# Shaping a minibinder against endoribonuclease YbeY

A phenylalanine on one of the target's helices marks this binding site, which continues across neighboring strands to a cluster of histidines. The target is the endoribonuclease YbeY from Lentisphaerota, and the binder is a 63-residue miniprotein with two helices and a short strand. Every structure and outcome here comes from computation, and none from an experiment.

Target sequence: MSISLAKEAGRPALRRRRQLLTVLKAAATLAGLEHECGVIAVCLLGKKHMAELNEAFLNHHGPTDVLTFDLRQDARPSAPAITDDDELVIAEIDVCPAVAVEYVGAHGGNPSRELVLYIVHGMLHLSGEDDQTPAARRAMRAAEKRVMDALSQRFDLERFF

Starting binder: MKYELTEEQRERMKKVYSEIYASAAKEQFKEVDSDEDKERIKRSYQERMERILSGPDINDWKR

Co-folded model of the target and the binder:
């Protein structure tokens, strides 16, 4: 299992890209995804495009923090990707750094850490966590805390933006 | 949850993802040396777009 990281042009600028990749690989392991075969693609989007996705796919207004697309069940026996030399993308996690910046401006905290939390949330959905009932939301929040605490002990989660 | 896009939404999302991936690919092109590698990056993005538009499971942050 590997992580790819892409960013749409625009503010805020991503810094320390290699370190963020290291953090995200550790996060995927902590989230229980280490044995998946393929690539988890993480894409950092601007607010405008995130709002368009949120509206089209979920009929929600405005940008959101994270959207997670699980591509595993739609793989055909002969995936259209060039499979011999490339790994298949099994999921895309789309996150919006500007939403993280706005959230911490209103609530405190650090925008880099907030963005990592959004990505961890997406990874936990891929591992089978759910947040549709109050009990499931409590379990998701506990898993988020467990992963984020472990990451914070190993890495500097600040200074990506 | 699974979703199905209308034909209009599908065409709009094609444009949106094309813009997103073109922006992202431009940054990656600065780090590769060959046209072959650049074409591989473009093909990977196009394949991913097509799979997203086919209606996979999606999750958001539940409020």
């Amino acid at each position: 299992m590997s992580i790819s990281l892409a960013k749409e042009a625009g503010r805020p600028a991503l810094r320390r890209r290699r370190q963020l990749l290291t953090v995200l690989k550790a996060a995927a392991t902590l989230a229980g995804l280490e044995h998946e075969c393929g690539v988890i693609a993480v894409c950092l989007l601007g607010k405008k495009h995130m709002a368009e996705l949120n509206e089209a796919f979920l009929n929600h207004h405005g940008p959101t923090d994270v959207l997670t697309f699980d591509l595993r069940q739609d793989a055909r026996p002969s995936a259209p990707a060039i499979t011999d030399d490339d790994e298949l993308v099994i999921a895309e996690i789309d996150v919006c750094p500007a939403v993280a910046v706005e959230y911490v401006g209103a609530h405190g905290g650090n925008p880099s850490r907030e963005l990592v939390l959004y990505i961890v949330h997406g990874m936990l959905h891929l591992s089978g966590e759910d947040d549709q009932t109050p009990a499931a939301r409590r379990a998701m929040r506990a898993a988020e805390k467990r992963v984020m605490d472990a990451l914070s002990q190993r890495f500097d989660l600040e200074r990506f933006f | 949850m699974k979703y199905e896009l209308t034909e209009e939404q599908r065409e709009r999302m094609k444009k949106v993802y094309s813009e997103i991936y073109a922006s992202a690919a431009k940054e990656q092109f600065k780090e590769v040396d060959s046209d072959e590698d650049k074409e591989r990056i473009k093909r990977s993005y196009q394949e991913r777009m097509e799979r997203i538009l086919s209606g996979p499971d999606i999750n958001d942050w539940k409020r």

Each mutant is compared with the parent, the best design at that point. Edited residues always belong to the binder.

## 1. What does Tyr3Val do near the binder's N-terminus?

Tyr3Val leaves predicted affinity about the same. The tyrosine in this loop rests against target Phe57 and Phe69, while the shorter valine reaches only Phe57. The contact with Phe69 therefore seems dispensable here. The starting design remains the parent.

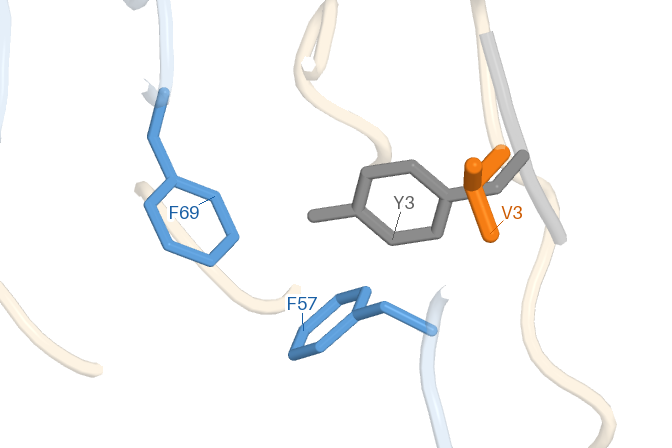
Tyr3Val beside target Phe57 and Phe69, with the old side chain in gray, the new one in orange and target residues in blue. In every panel, a dashed line is a polar contact in that particular model; the discussion ignores those that don't recur across predictions.

## 2. How does Leu5Ile fare in the same loop?

Leu5Ile comes out level in the prediction and is not kept. Both isomers lie against target Phe57, so the ring appears to accept either greasy shape. Elsewhere, binder Arg51 comes close to the like-charged target Arg76, with no evident net cost.

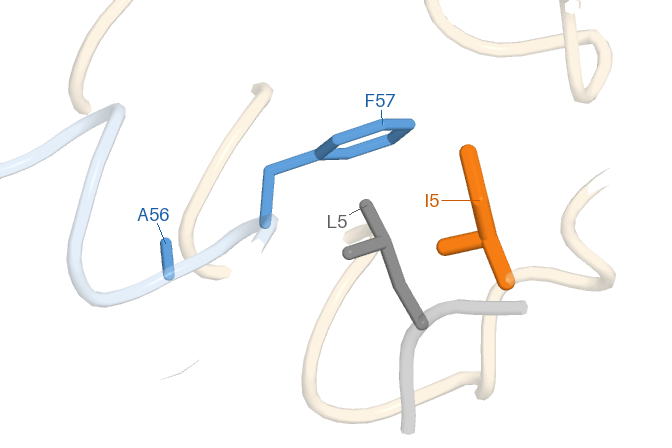
Leu5Ile with target Ala56 and Phe57.

## 3. What happens with Val16Arg and Tyr21Arg on the first helix?

Together, Val16Arg and Tyr21Arg are strongly disfavored by the calculation, which cannot place the mutant reliably. In the parent, Val16 sits against target His49 and Glu52, and Tyr21 touches and hydrogen bonds to target Glu92. Nearby glutamates might seem to invite arginine, but long, charged side chains may fit poorly beneath a closely seated helix. Neither edit can be blamed individually, and both are dropped.

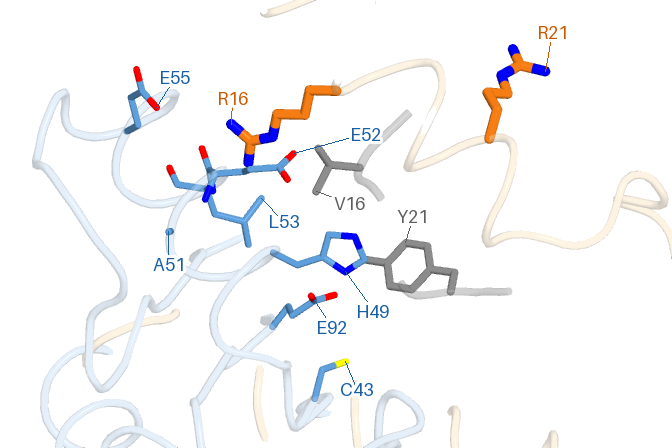
Val16Arg and Tyr21Arg laid onto the parent's pose, with target residues including His49, Glu52, Leu53 and Glu92.

## 4. What does Arg51Ile change on the second helix?

Arg51Ile ties with the parent by the score and is set aside. Arginine hydrogen bonds to the backbone of target Leu71 and Val89 and leans on Leu71 and Leu88. Isoleucine retains only the nonpolar contact with Leu71, which suggests that this is enough.

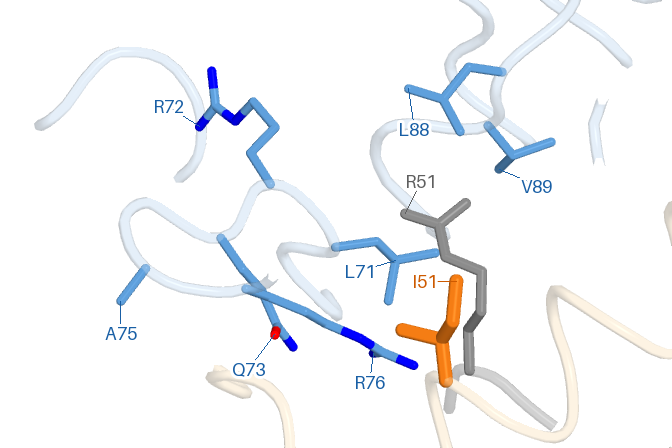
Arg51Ile among target residues including Leu71, Arg76, Leu88 and Val89.

## 5. How do Glu47Asn and Arg63Asp affect the interface?

With Glu47Asn and Arg63Asp, predicted affinity decreases, so the parent stays. Glu47, on the second helix, only grazes target Leu88, and asparagine finds no lasting partner. At the C-terminus, a faint contact with target Asp65 gives way to one with Arg137. Binder Trp61 gains contact with target Glu144, but binder Tyr17 loses its hydrogen bond to target Asp94. That loss may matter, though the edited residues' own contacts explain little.

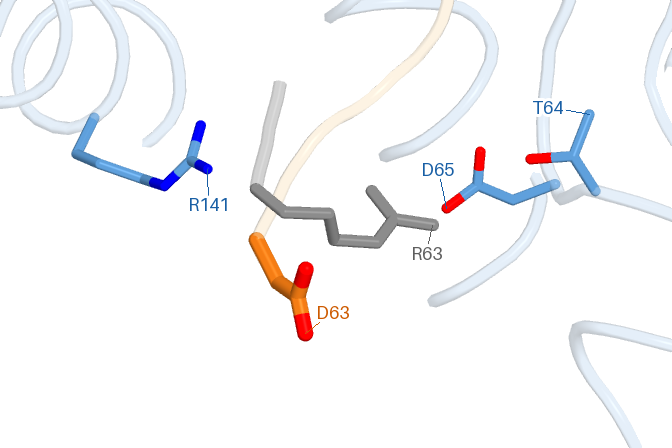
Arg63Asp with target Thr64, Asp65 and Arg141.

## 6. What follows from Trp61Glu in the binder's strand?

Trp61Glu is expected to bind about as well as the parent and is not adopted. Tryptophan nestles among target Val66, Leu117, Tyr118, His121 and Arg141. Glutamate gives up that packing but hydrogen bonds to Thr64, with backbone-mediated bonds to Val66 and His121. Binder Lys62 also settles against target Leu117 and Tyr118 and bonds to Asp65. This rearrangement plausibly makes up for the missing ring.

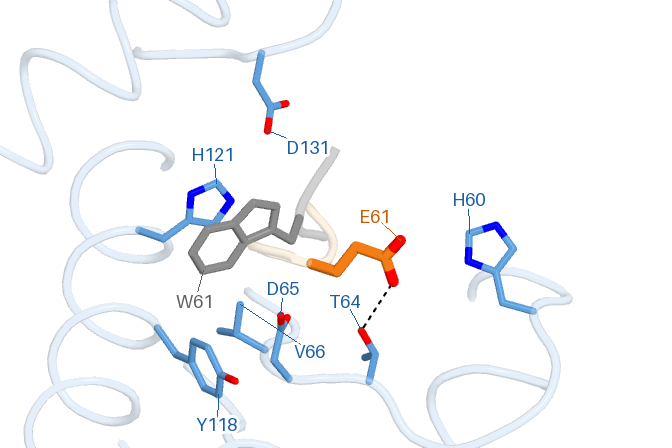
Trp61Glu with target residues including Thr64, Val66, Tyr118 and His121.

## 7. What comes of pairing Ile20Pro with Arg63Glu?

The mutant with Ile20Pro and Arg63Glu falls far behind in the prediction and is discarded, with no dependable placement on the target. In the parent, Ile20 lies against target Glu8, Leu45 and His49, while Arg63 just brushes Asp65. Proline lacks the backbone NH that a helix needs, so it could distort the first helix. The charge reversal at the tail may also contribute.

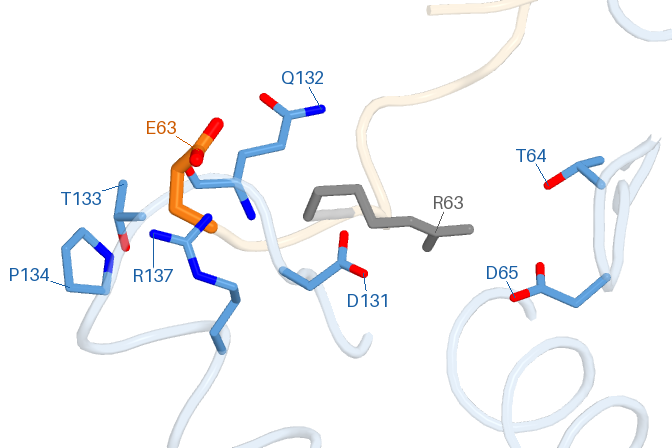
Arg63Glu laid onto the parent's pose, near target residues including Thr64, Asp65 and Arg137.

## 8. What does Met13Leu do on the first helix?

The calculation has no real preference between Met13Leu and the parent, which stays. Flexible methionine spans target Glu52, Leu53, Ala56 and Phe57, whereas leucine touches only the last two. Covering Ala56 and Phe57 with a hydrophobic group appears sufficient.

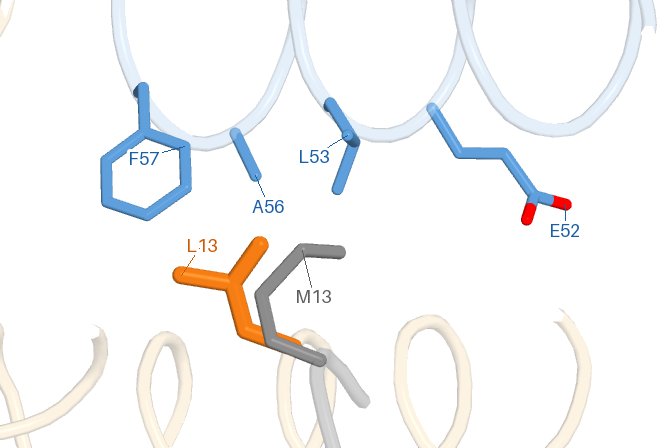
Met13Leu with target Glu52, Leu53, Ala56 and Phe57.

## 9. How does the shorter acid of Glu19Asp behave?

Predicted affinity holds steady with Glu19Asp, and the edit is not kept. From the first helix, glutamate hydrogen bonds to target His49, which aspartate scarcely reaches. The bond seems to be worth little, perhaps because water competes for it.

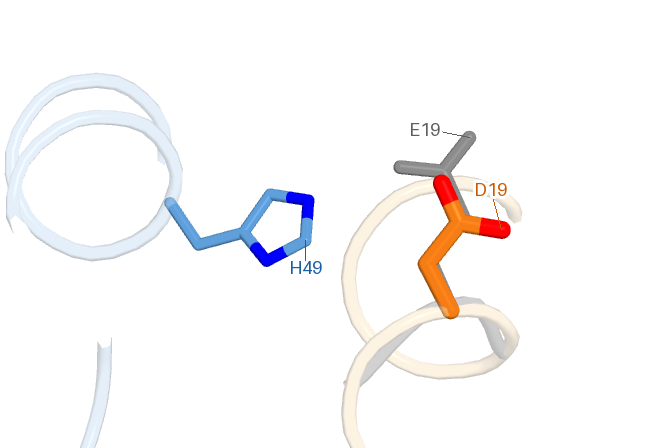
Glu19Asp beside target His49.

## 10. What is the effect of Ile52Asn on the second helix?

Ile52Asn is expected to be a much weaker binder and is rejected. Isoleucine presses against target Phe69 and Glu92. Asparagine still touches Phe69 and adds a hydrogen bond to Glu92, but burying a polar amide beside an aromatic ring probably costs more than the bond returns.

Binder Tyr17 again loses its bond to target Asp94. New links elsewhere, from binder Glu31 to target Arg17 and binder Lys62 to target Arg141, do not rescue the mutant.

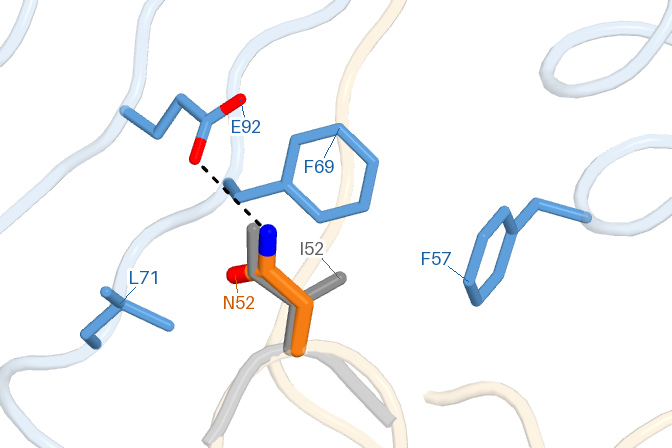
Ile52Asn with target Phe57, Phe69, Leu71 and Glu92.

## 11. Where do Arg43Met and Lys62Asn leave the design?

Arg43Met and Lys62Asn leave it roughly even by the score, and neither is retained. Position 43, on the second helix, has no persistent target partner as either residue. In the tail, Lys62 only skims target Arg141, and asparagine loses even that. Little interface changes, which fits the outcome.

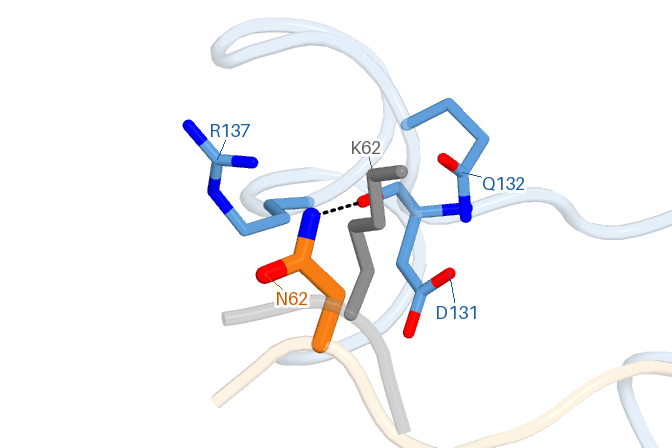
Lys62Asn near target Asp131, Gln132 and Arg137.

## 12. What do Tyr3Met and Gln9Trp do together?

Tyr3Met with Gln9Trp is inferior by the score, so both are dropped. Methionine keeps target Phe57 but not Phe69, as valine did. On the first helix, tryptophan preserves glutamine's hydrogen bond to the backbone of target Ala56 and adds packing against Ala56 and Phe57.

However, binder Leu5 and Met13 lose their hold on target Phe57, and binder Tyr17 loses its bond to target Asp94. The bulky ring may be displacing its neighbors, although it is not tested alone.

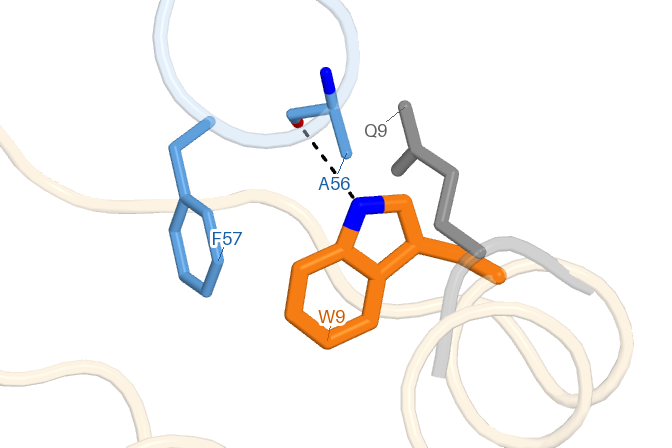
Gln9Trp with target Ala56 and Phe57.

## 13. What does the charge reversal Asp57Arg do in the strand?

Asp57Arg is favored by the calculation and becomes the new parent. Binder position 57 pairs backbone to backbone with target Asp70, which puts the original aspartate close to another negative charge. Arginine preserves the pairing and removes that clash. No salt bridge appears, so relief of repulsion is the likeliest explanation.

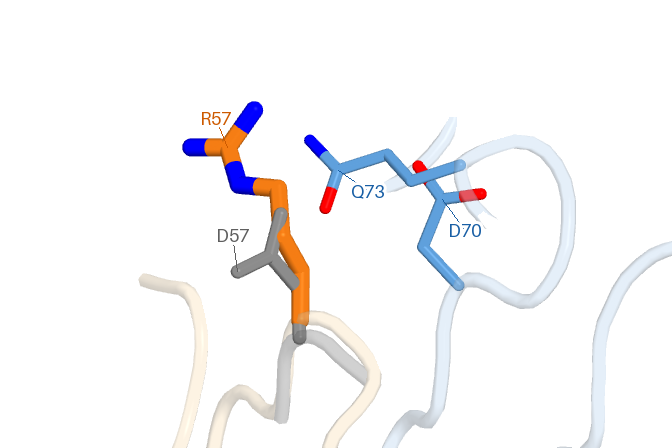
Asp57Arg with target Asp70 and Gln73.

## 14. How does Tyr21Asn compare on the first helix?

Tyr21Asn comes out behind in the prediction and is not carried forward. Tyrosine both lies against target Glu92 and hydrogen bonds to it. Asparagine can form hydrogen bonds too, but it seems too short here and makes no stable target contact. A new contact between binder Arg48 and target Ala41 does not compensate.

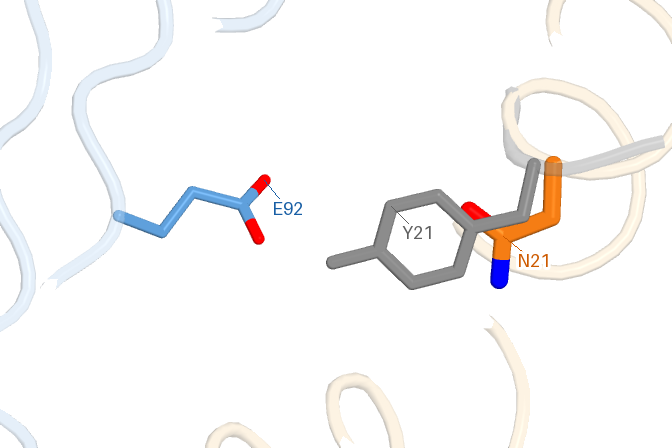
Tyr21Asn beside target Glu92.

## 15. What results from Tyr3Leu and Arg51Lys?

Tyr3Leu with Arg51Lys leaves predicted affinity essentially unchanged, so the parent stands. Leucine touches target Phe57, as the parent's tyrosine does. Lysine keeps the packing against target Leu71 and the hydrogen bond to the Val89 backbone, but loses the bond to Leu71 and the contact with Arg76. Both positions again look tolerant.

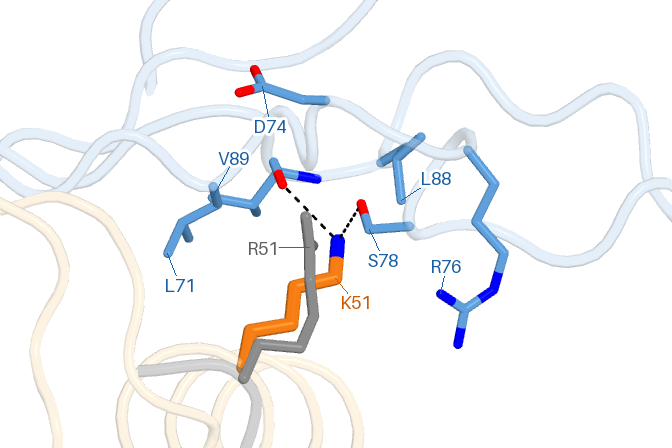
Arg51Lys with target residues including Leu71, Asp74, Arg76 and Val89.

## 16. What do Val16Ile and Ala24Leu change along the first helix?

With Val16Ile and Ala24Leu, predicted affinity increases, and this mutant becomes the parent. Isoleucine keeps valine's contacts with target Glu52 and Leu53 but leaves His49. Ala24 hardly reaches target Ala6, Lys7 and Glu8, whereas leucine sits firmly against them and Cys43. Filling that space is a plausible source of the gain, but the edits are not separated.

Nearby, binder Ser23 trades a hydrogen bond to target Ala9 for one to Glu8, which binder Ile20 no longer touches. Binder Tyr3 leaves target Phe57, and binder Met1 meets target Gln132.

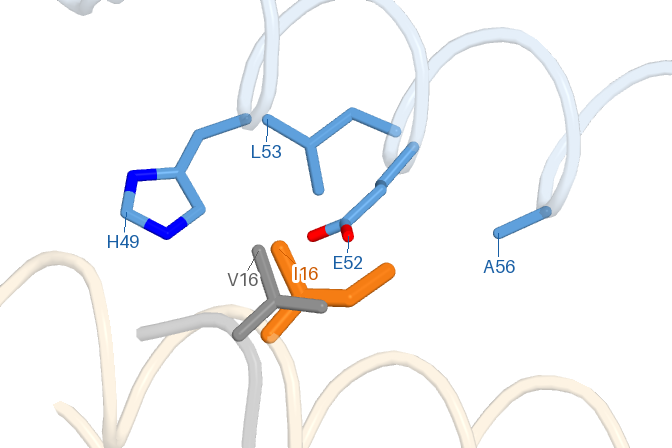
Val16Ile with target His49, Glu52, Leu53 and Ala56.

## 17. How do Ile20Asn and Arg51Tyr fare across the two helices?

Ile20Asn with Arg51Tyr is far inferior by the score, and neither edit is kept. Ile20 covers target Leu45, His49 and Leu53, while asparagine only touches and hydrogen bonds to His49. Tyrosine lies against target Leu71 and Arg76, but lacks arginine's bonds to the target backbone and its salt bridge with Asp74.

Among other shifts, binder Gln9 and Glu19 lose their hydrogen bonds to target Ala56 and His49, while binder Lys2 pairs with target Asp74. Since position 51 has tolerated other edits, the lost hydrophobic packing at position 20 is the likelier cause, though this is unproven.

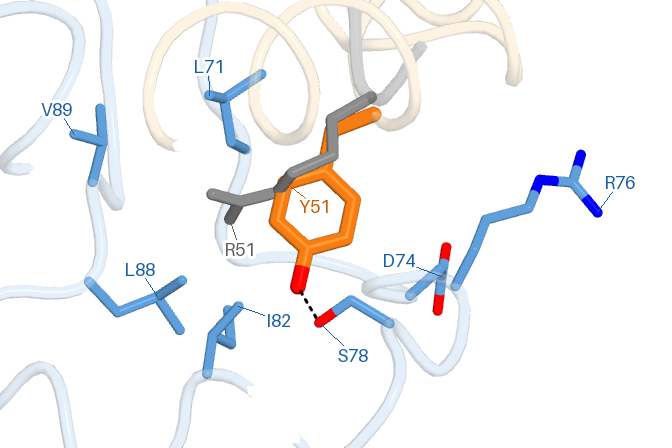
Arg51Tyr with target residues including Leu71, Asp74, Arg76 and Val89.

## What the target asks of a binder

The best design is mutant 16, which carries Val16Ile, Ala24Leu and Asp57Arg. It is expected to be a much stronger binder than the starting design, and its interface is modelled with confidence.

Final binder: MKYELTEEQRERMKKIYSEIYASLAKEQFKEVDSDEDKERIKRSYQERMERILSGPRINDWKR

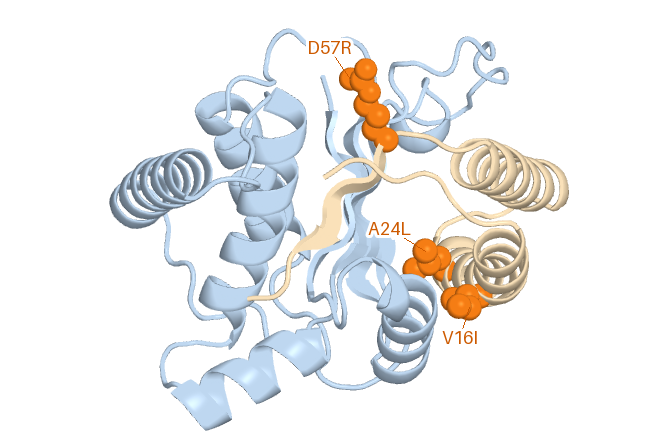
The whole final complex, with the target in pale blue, the binder in pale orange and the side chains that differ from the start as orange spheres.

The predictions favor a hydrophobic face on the first helix. Binder Met13 covers target Phe57 and Phe69, Ile16 and Ile20 cover the surface around Leu53 and Leu45, and Leu24 reaches Ala6 and Cys43. On the second helix, binder position 52 is best kept nonpolar against target Phe69.

Among the polar contacts, the calculation prefers the reach of binder Tyr21 to target Glu92. The bond from binder Tyr17 to target Asp94 also looks worth preserving, since several disfavored mutants lose it. The binder's strand pairs with the target backbone at Thr68 and Asp70, and arginine is preferred to aspartate opposite Asp70. Binder positions 3, 5, 19, 51 and even 61 accept some substitution.

The predictions argue against an acid beside target Asp70 and against asparagine at binder positions 21 and 52. Less certainly, because these edits come in pairs, they also discourage proline or asparagine at 20, arginines at 16 and 21, tryptophan at 9 and an acid at 63.